Side-chain swaps in an antibody against a META domain-containing protein

Our target is a META domain-containing protein from Rhodobacterales, with this sequence: MPMRALIALLLISGCMRDETVSAYGAADVTWRLQELNGTAVSAPMTLEFLEGGALRGDAPCNQFNGLNTAPYPWFEVTQLILTERACPNLGAEVEFLSALQSMQQSEIAGATLILRHEDGREMVFSAGD

We start from this antibody Fv, numbered sequentially along each chain: VH: EVQLVESGGGLVQPGGSLRLSCAASGFTFSNYGIHWVRKAPGKGLEWVARIRTYDGGTRYADSVKGRFTISADTSKNTAYLQMNSLRAEDTAVYYCSRPLVPGYTLLGYWGQGTLVTVSS VL: DIQMTQSPSSLSASVGDRVTITCRASQDIYNALAWYQEKPGKAPKLLIYSANTLQSGVPSRFSGSRSGTDFTLTISSLQPEDFATYYCQQLSTLLGTFGQGTKVEIK

Predicted starting complex, target first:
């Protein structure tokens, strides 16, 4: 079988595979936020990637779940739903959720996940246990 | 650009009904709640209702429970407020609004409002 | 339920004046407070959230502060476009509660 025919088969099958950041090392990891737009964070905030493009995590006040089905290195959070706990620190909550919703690209570098906006804003996560 | 456009206001007699619409554009409709807030003459802002467009989860102010029903049609990016058993105190400009972030009543984006007058 | 009490209910001021409006929460709400501006015939506009964070596009003459359960909106030098009604809103609960409003009128 010539190499050209094998390449064509691989391209066709690629449309049916998980193409999200979870297929590129993000799955099965609890990502812990270390920096938000260049500023170190002090409260635990987390992100996990699940099957079917599902994601979940901890914002400063509430837990969330949603979707990212954008192919790597792209990123887009959709359909966010939060728990309804009272939030006495609204500023931190708005900052985290606004940042997460605005990010357009992802990068996996070993134990580091970086989410980026086109204007240079970013969220830097590290792998946790 | 986020835009919200209300329609369906008008004059109605007490006990009557009206249906308000809120047409949304410029954002992913299924990612946010849509809220209704009203401003009665000589009174302040009063939150009325919210729907989470993704799962249909609703909340209502006590003043409207059992009389008003909020709904959404995600295929049309439109929320609705069905107002039944209207009373004189329901007279107000009704605004639809979207929060800055999902899940909170921190209302960063507003429509122009639609006037509902309940009068005999 | 968290009650929000604004004062004064109205005030008269001249262009250039420093204007302060206060809002008191019936219990501790930390920084979970927003301020809105409403002009006749116009939609409300979010000015400040988290007690002191300016919303994008809001002029720097607006500021917010907190002391315990007392919150203050300050307009450092009142402009003609600032004659409006101002509302606080607590957001320590997801549904929030508005204050009754403060009308700022031309003297």
């Amino acid at each position: 079988m010539p190499m050209r025919a094998l390449i064509a088969l691989l391209l066709i099958s690629g449309c049916m595979r998980d193409e999200t950041v979870s297929a590129y090392g993000a799955a099965d990891v609890t990502w812990r936020l270390q920096e938000l737009n260049g500023t170190a964070v002090s409260a635990p905030m987390t992100l996990e990637f699940l099957e079917g493009g599902a994601l979940r995590g901890d914002a400063p006040c509430n837990q969330f779940n949603g979707l990212n089905t954008a192919p790597y290195p792209w990123f887009e959070v959709t359909q966010l739903i939060l728990t309804e706990r009272a939030c006495p620190n609204l500023g931190a909550e708005v900052e985290f959720l606004s940042a997460l919703q605005s990010m357009q690209q992802s990068e996996i570098a070993g134990a580091t996940l970086i989410l980026r906006h086109e204007d240079g804003r970013e969220m830097v996560f590290s792998a946790g246990d | 650009e986020v835009q919200l456009v209300e329609s369906g206001g008008g004059l109605v007699q007490p006990g009557g009904s009206l249906r308000l619409s809120c047409a949304a554009s410029g954002f992913t409709f299924s990612n946010y709640g849509i809220h209704w807030v009203r401003k009665a003459p000589g009174k302040g802002l009063e939150w009325v209702a919210r729907i989470r467009t993704y799962d249909g989860g609703t909340r209502y102010a006590d003043s409207v429970k059992g009389r008003f029903t909020i709904s959404a049609d995600t295929s049309k990016n439109t929320a609705y407020l069905q107002m039944n058993s209207l009373r004189a105190e329901d007279t107000a400009v009704y605004y639809c609004s979207r929060p800055l972030v999902p899940g909170y009543t921190l209302l960063g984006y507003w429509g122009q409002g639609t006037l509902v007058t309940v009068s005999s | 339920d968290i009650q929000m009490t604004q004062s004064p209910s109205s005030l008269s001021a001249s262009v250039g004046d420093r204007v302060t409006i206060t809002c008191r929460a019936s219990q501790d709400i930390y920084n979970a407070l927003a301020w809105y501006q409403e002009k006749p015939g116009k939609a409300p506009k979010l000015l400040i959230y988290s007690a002191n964070t300016l919303q994008s596009g809001v002029p720097s003459r607006f500021s917010g502060s907190r002391s315990g359960t007392d919150f203050t909106l300050t307009i450092s030098s009142l402009q003609p476009e600032d004659f409006a009604t101002y509302y606080c809103q607590q957001l320590s609960t997801l549904l929030g509660t508005f204050g009754q409003g403060t009308k700022v009128e031309i003297k």

All the structures and binding outcomes here come from computation, and none has been measured.

The first mutant carries light-chain Tyr30→Ile and Ser92→Phe. Predicted binding is sharply reduced. In the starting design, Tyr30 rests against target Pro88, and Ser92 shares a backbone hydrogen bond with target Cys87. The mutant cannot be placed reliably on the target, and we cannot tell which swap is responsible. The starting antibody remains our working design.

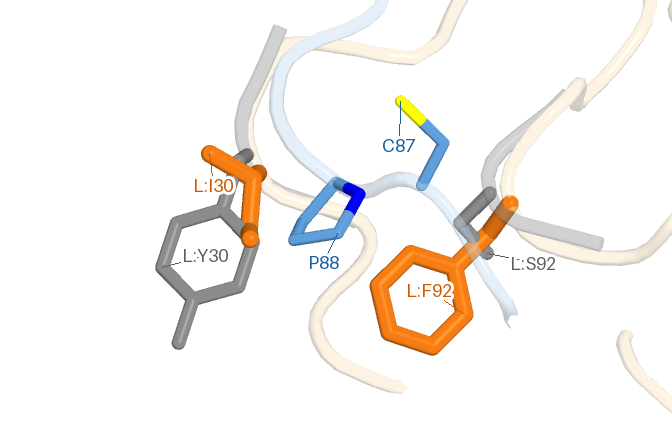
Light-chain Tyr30→Ile and Ser92→Phe are overlaid on the earlier pose near target Cys87 and Pro88, with old side chains gray, new ones orange and target residues blue. These views use one predicted model apiece and draw its polar contacts as dashes; only those that persist from model to model count as bonds in the text.

Next comes heavy-chain Tyr54→Phe, which is computed to be favorable. Both rings lie against target Gln79 and Ile81, while heavy-chain Tyr104 loses a contact with target Cys87. The contacts show no obvious gain, though a ring without its hydroxyl may better suit the nonpolar Ile81. Phe54 joins the working design.

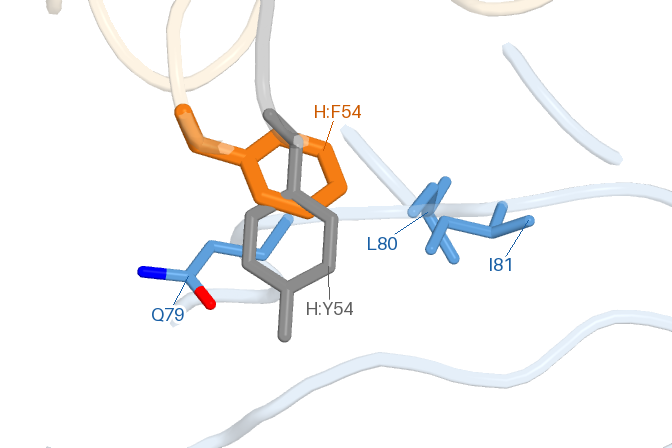
Heavy-chain Tyr54→Phe is shown with target Gln79, Leu80 and Ile81.

Now take heavy-chain Asn31→Asp with light-chain Ser92→Leu. The pair is computed to be strongly unfavorable. Leu92 settles against target Ala86 and Cys87, which the serine only grazes, and heavy-chain Arg50 gains a salt bridge to target Glu84. Asp31 keeps the asparagine's contact with target Thr78 and hydrogen-bonds to the Gln79 backbone, but brings a negative charge close to target Glu76. That repulsion may contribute to the loss.

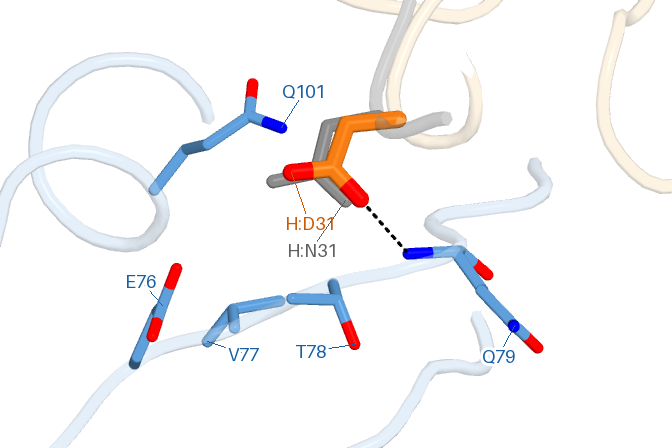
Heavy-chain Asn31→Asp appears beside target Glu76, Thr78 and Gln79.

With heavy-chain Asn31→Asp and Gly33→Ser, predicted binding is reduced. Position 33 makes no consistent contact with the target as either residue. Asp31 still touches target Thr78 and again sits near Glu76. Like charges are a plausible explanation, although the serine could also affect its own loop.

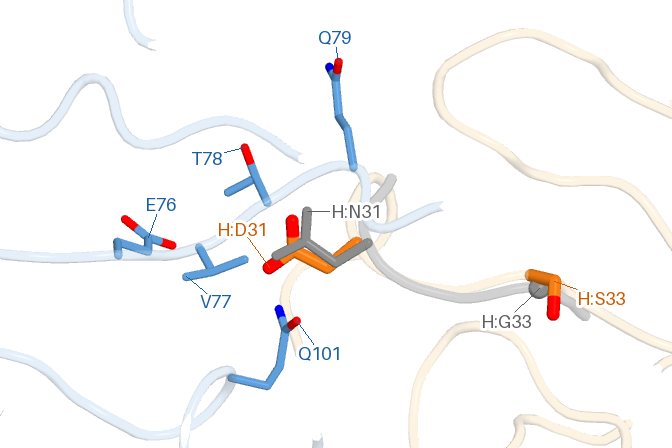
Heavy-chain Asn31→Asp and Gly33→Ser are drawn with target Glu76 through Gln79.

The following mutant combines heavy-chain Asn31→Asp, Phe54→Asp and Tyr104→Ser, and predicted binding is greatly reduced. Consider what Tyr104 does in the working design: from the third heavy-chain binding loop, it hydrogen-bonds to target Asn62 and Glu93 and nestles against Leu82 and Leu90. Serine is probably too short for that job. The ring against target Gln79 and Ile81 also goes, as does the asparagine at Thr78. No dependable structure emerges, and the three effects cannot be separated.

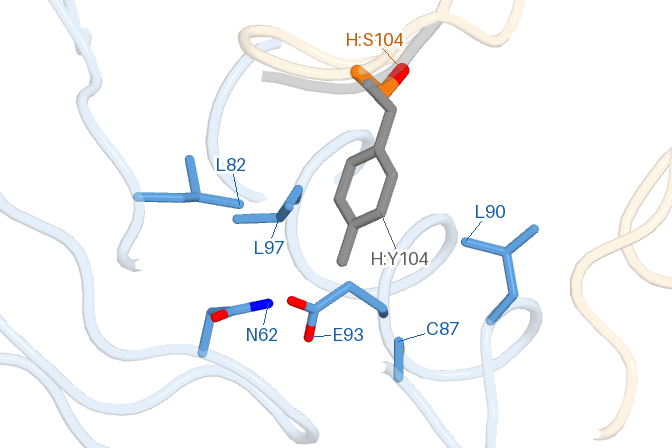
Heavy-chain Tyr104→Ser is overlaid on the earlier pose among target Asn62, Leu82, Leu90 and Glu93.

Light-chain Asn31→Leu, on its own, is computed to be unfavorable. The asparagine hydrogen-bonds to the backbone of target Leu90. Leucine instead makes a backbone-to-backbone bond with target Pro88, and heavy-chain Tyr104 regains its contact with target Cys87. Apparently these do not make up for losing a polar side chain beside the backbone of this target loop, and the working design keeps its asparagine.

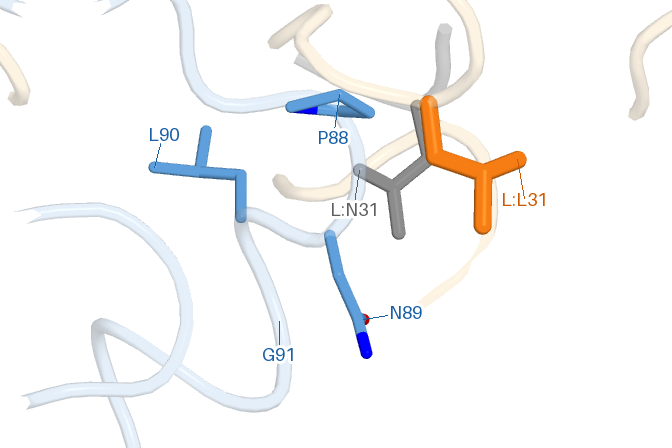
Light-chain Asn31→Leu is shown beside target Pro88 through Gly91.

What about heavy-chain Asp55→Tyr with Pro102→Leu? Predicted binding is much reduced. Asp55 only brushes target Ile81, whereas Pro102 sits against target Leu80 and Gln101. Replacing proline may loosen its loop, and tyrosine adds considerable bulk, but the mutant's placement is too uncertain to support either explanation.

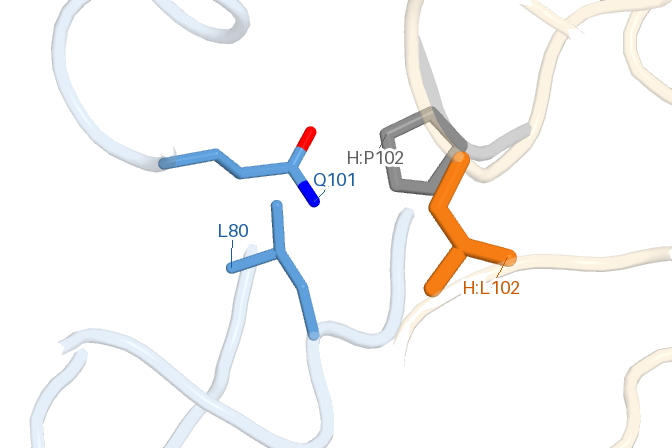
Heavy-chain Pro102→Leu appears with target Leu80 and Gln101.

We turn to light-chain Ala32→Ser, Asn52→Ser and Leu94→Gln. Predicted binding is improved. Ala32 makes only marginal contact with target Cys87 and Leu90, while Ser32 hydrogen-bonds to the Cys87 backbone. Gln94 retains the leucine's contact with target Glu84 and adds a hydrogen bond to it. Position 52 has no lasting contact before or after. The new polar partners plausibly explain the gain, though no swap is tested alone. All three enter the working design.

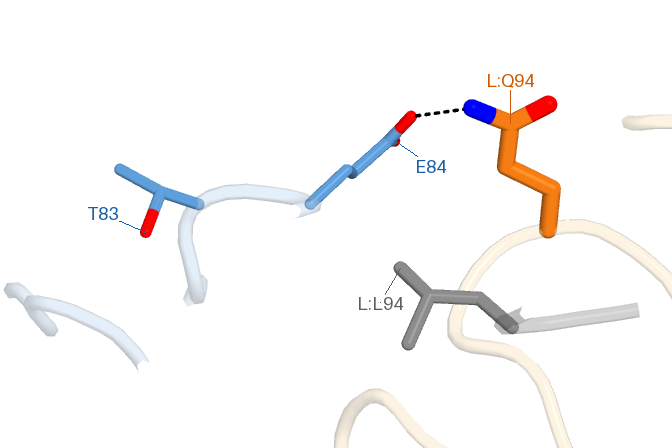
Light-chain Leu94→Gln is drawn with target Thr83 and Glu84.

Heavy-chain Phe54→Asp together with Tyr104→Ser is computed to be highly unfavorable. The mutant gives up one ring against target Gln79 and Ile81 and another against Leu82 and Leu90, the latter also a hydrogen-bond partner for Asn62 and Glu93. It yields no trustworthy bound structure. So this pair is damaging even with heavy-chain Asn31 intact, although we cannot divide the cost between the two.

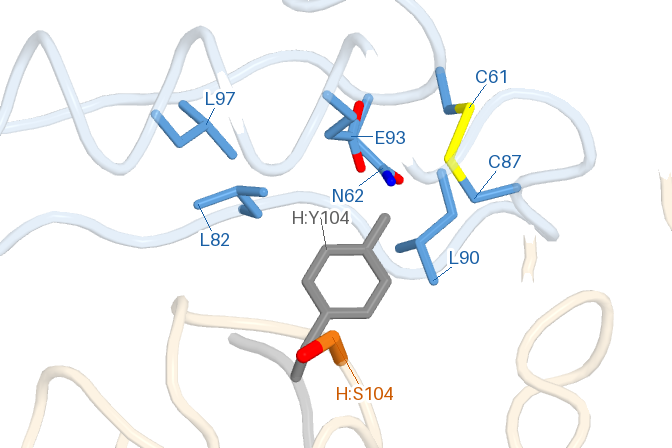
Heavy-chain Tyr104→Ser is shown among target Asn62, Leu82, Leu90 and Glu93.

Heavy-chain Asn31→Asp and light-chain Ser92→Leu now return on the updated working design. Once more, predicted binding is sharply reduced. Beforehand, Asn31 touches target Thr78 and Ser92 has no stable contact. The new contacts cannot be read with confidence, so repulsion from target Glu76 remains an inference from the earlier mutants.

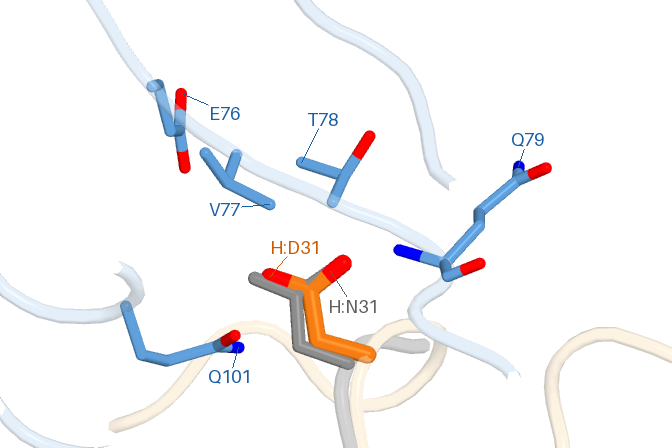
Heavy-chain Asn31→Asp is overlaid on the earlier pose near target Glu76, Thr78 and Gln79.

The next mutant has heavy-chain Asn31→Arg, Arg52→Met and Phe54→Gln, a combination computed to be strongly unfavorable. Where Asn31 touches target Thr78, Arg31 forms a salt bridge with Glu76 and hydrogen bonds with Val77 and Gln101. Gln54 stays against target Gln79 and Ile81 and bonds to the Leu80 backbone, while Met52 loses the arginine's faint contact with Ile81. These contacts do not explain so large a drop. Perhaps the new polar bonds fail to repay the cost of shedding water and losing the ring.

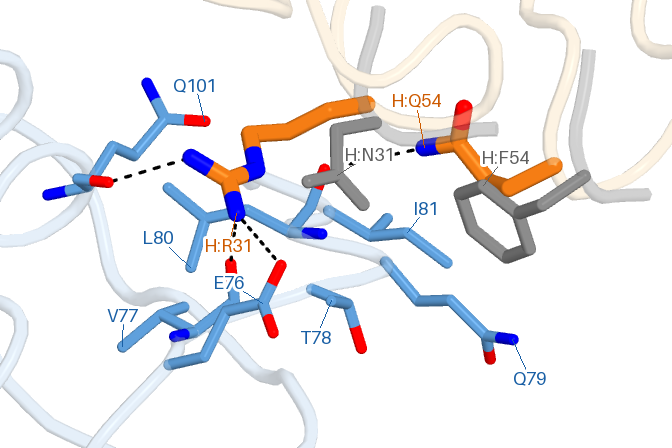
Heavy-chain Asn31→Arg and Phe54→Gln appear with target Glu76 through Ile81 and Gln101.

With the single swap light-chain Leu91→Asp, predicted binding is greatly reduced. Leu91 presses against target Leu90, which the aspartate hardly reaches. The disturbance spreads: light-chain Ser50 loses contact with that same leucine, light-chain Ser32 loses its hydrogen bond to target Cys87, and heavy-chain Tyr104 loses its bond to target Asn62. This suggests that the leucine pair supports the surrounding interface in a way a short, charged side chain cannot.

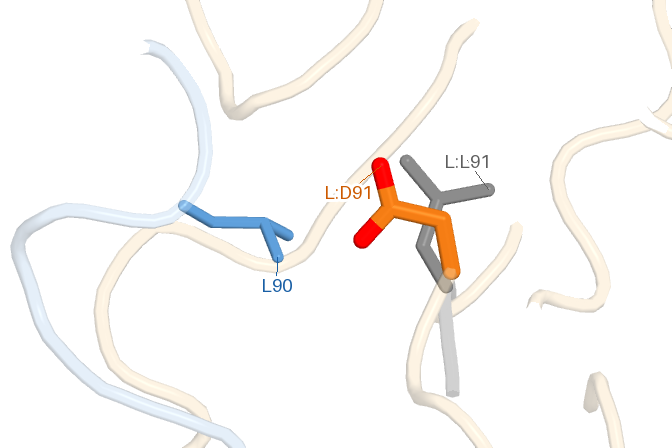
Light-chain Leu91→Asp is shown with target Leu90.

Now consider light-chain Ser32→Tyr, Tyr49→Arg and Ser50→Arg. These are computed to be very unfavorable. In the working design, Ser32 and Ser50 bond to the target backbone at Cys87 and Gly91 respectively, Ser50 also touches Leu90, and the framework residue Tyr49 leans on target Val94. Larger side chains may crowd this close approach, and arginines seem ill suited to its nonpolar residues, but there is no reliable structure to check.

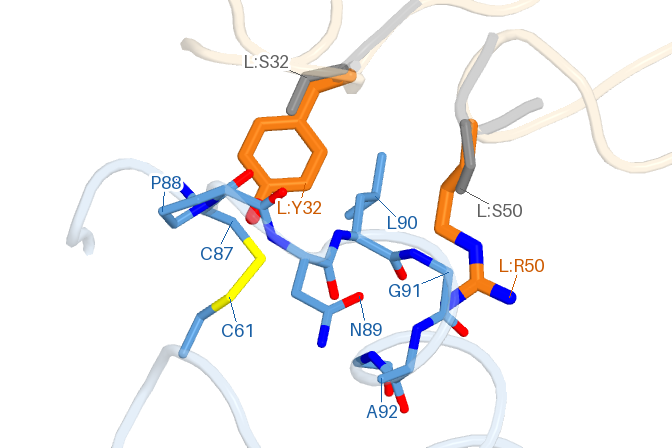
Light-chain Ser32→Tyr and Ser50→Arg are overlaid on the earlier pose along target Cys87 through Glu93.

When heavy-chain Gly108→Ala accompanies light-chain Ser92→Leu, predicted binding is improved. Position 108 has no persistent target contact either way. Ser92 has none either, but Leu92 lies against target Ala86 and Cys87 and makes a backbone-to-backbone hydrogen bond with Cys87. The added contact may help, and alanine may stiffen its loop. The same leucine fares badly alongside heavy-chain Asp31, which points toward the aspartate as the problem there, though Leu92 is never tested alone. Both swaps are carried into the working design.

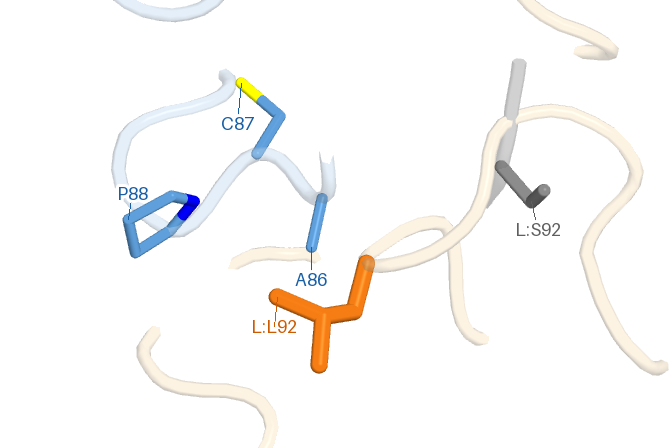
Light-chain Ser92→Leu is shown near target Ala86, Cys87 and Pro88, with the old binder overlaid on the new pose.

Another mutant pairs heavy-chain Arg52→Tyr with light-chain Asn31→Phe. Predicted binding is much reduced. Arg52 now rests on target Ile81, and Asn31 lightly touches target Pro88. The two new rings cannot be located with any certainty, though the result agrees with the earlier loss when light-chain Asn31 becomes nonpolar.

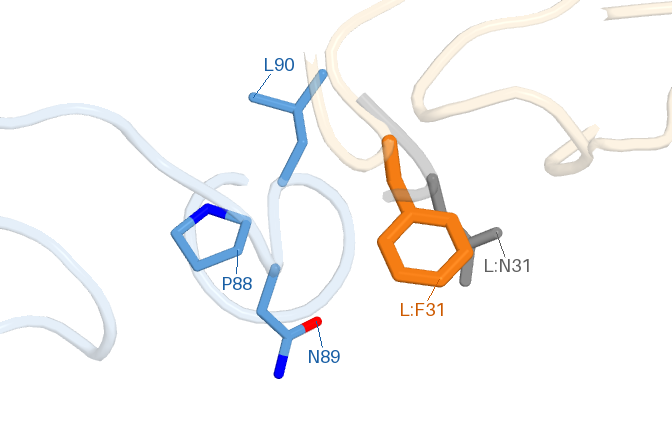
Light-chain Asn31→Phe is overlaid on the earlier pose beside target Pro88, Asn89 and Leu90.

Heavy-chain Arg52→Tyr, Asp55→Gly and Tyr104→Lys together are computed to be strongly unfavorable. Arg52 and, more faintly, Asp55 touch target Ile81, while Tyr104 bonds to target Asn62 and Glu93 and lies against Leu82, Cys87 and Leu90. Lysine could in principle pair with Glu93, but lacks a broad ring for the leucines. With three swaps and no dependable structure, that reading is tentative.

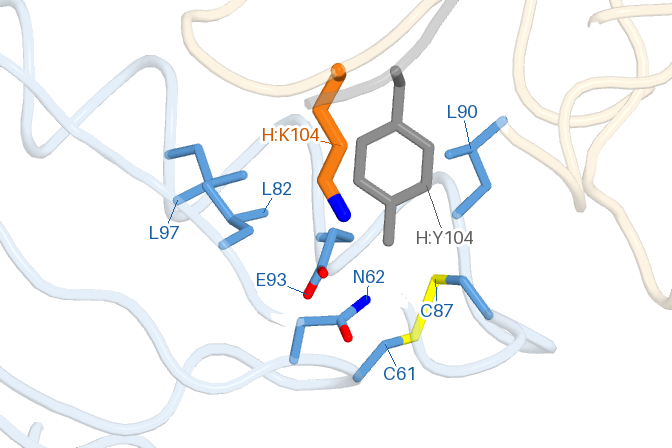
Heavy-chain Tyr104→Lys is overlaid on the earlier pose among target Asn62, Leu82, Leu90 and Glu93.

The best design overall therefore carries heavy-chain Tyr54→Phe and Gly108→Ala, with light-chain Ala32→Ser, Asn52→Ser, Ser92→Leu and Leu94→Gln. Its predicted binding is greatly improved over the start, and its interface is modelled with confidence.

Here is its sequence: VH: EVQLVESGGGLVQPGGSLRLSCAASGFTFSNYGIHWVRKAPGKGLEWVARIRTFDGGTRYADSVKGRFTISADTSKNTAYLQMNSLRAEDTAVYYCSRPLVPGYTLLAYWGQGTLVTVSS VL: DIQMTQSPSSLSASVGDRVTITCRASQDIYNSLAWYQEKPGKAPKLLIYSASTLQSGVPSRFSGSRSGTDFTLTISSLQPEDFATYYCQQLLTQLGTFGQGTKVEIK

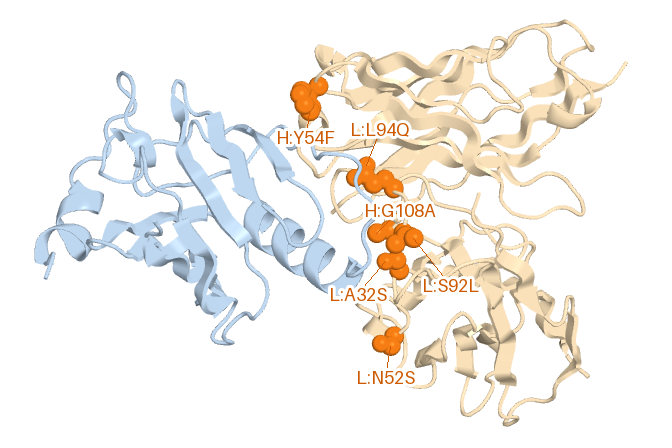
The whole final complex shows the target in pale blue, the binder in pale orange and the side chains that differ from the start as orange spheres.

So what does this target want? The predictions favor nonpolar side chains against its nonpolar patches, most clearly light-chain Leu91 on target Leu90 and heavy-chain Phe54 on target Ile81. With less direct evidence, they favor light-chain Leu92 on target Ala86 and Cys87, and heavy-chain Tyr104, which offers both a ring and hydrogen bonds. Heavy-chain Val101 and Pro102 and light-chain Tyr49 cover the target helix from Val94 to Gln101.

Around these, the predictions favor compact polar residues at light-chain 31, 32 and 50, along the target backbone from Cys87 to Gly91, and light-chain Gln94 beside target Glu84, which also pairs with heavy-chain Arg59. They disfavor aspartate at light-chain 91, leucine at light-chain 31, and combinations that put an acid near target Glu76, remove the interface rings or enlarge both light-chain Ser32 and Ser50. Extra hydrogen bonds and salt bridges alone do not ensure better predicted binding.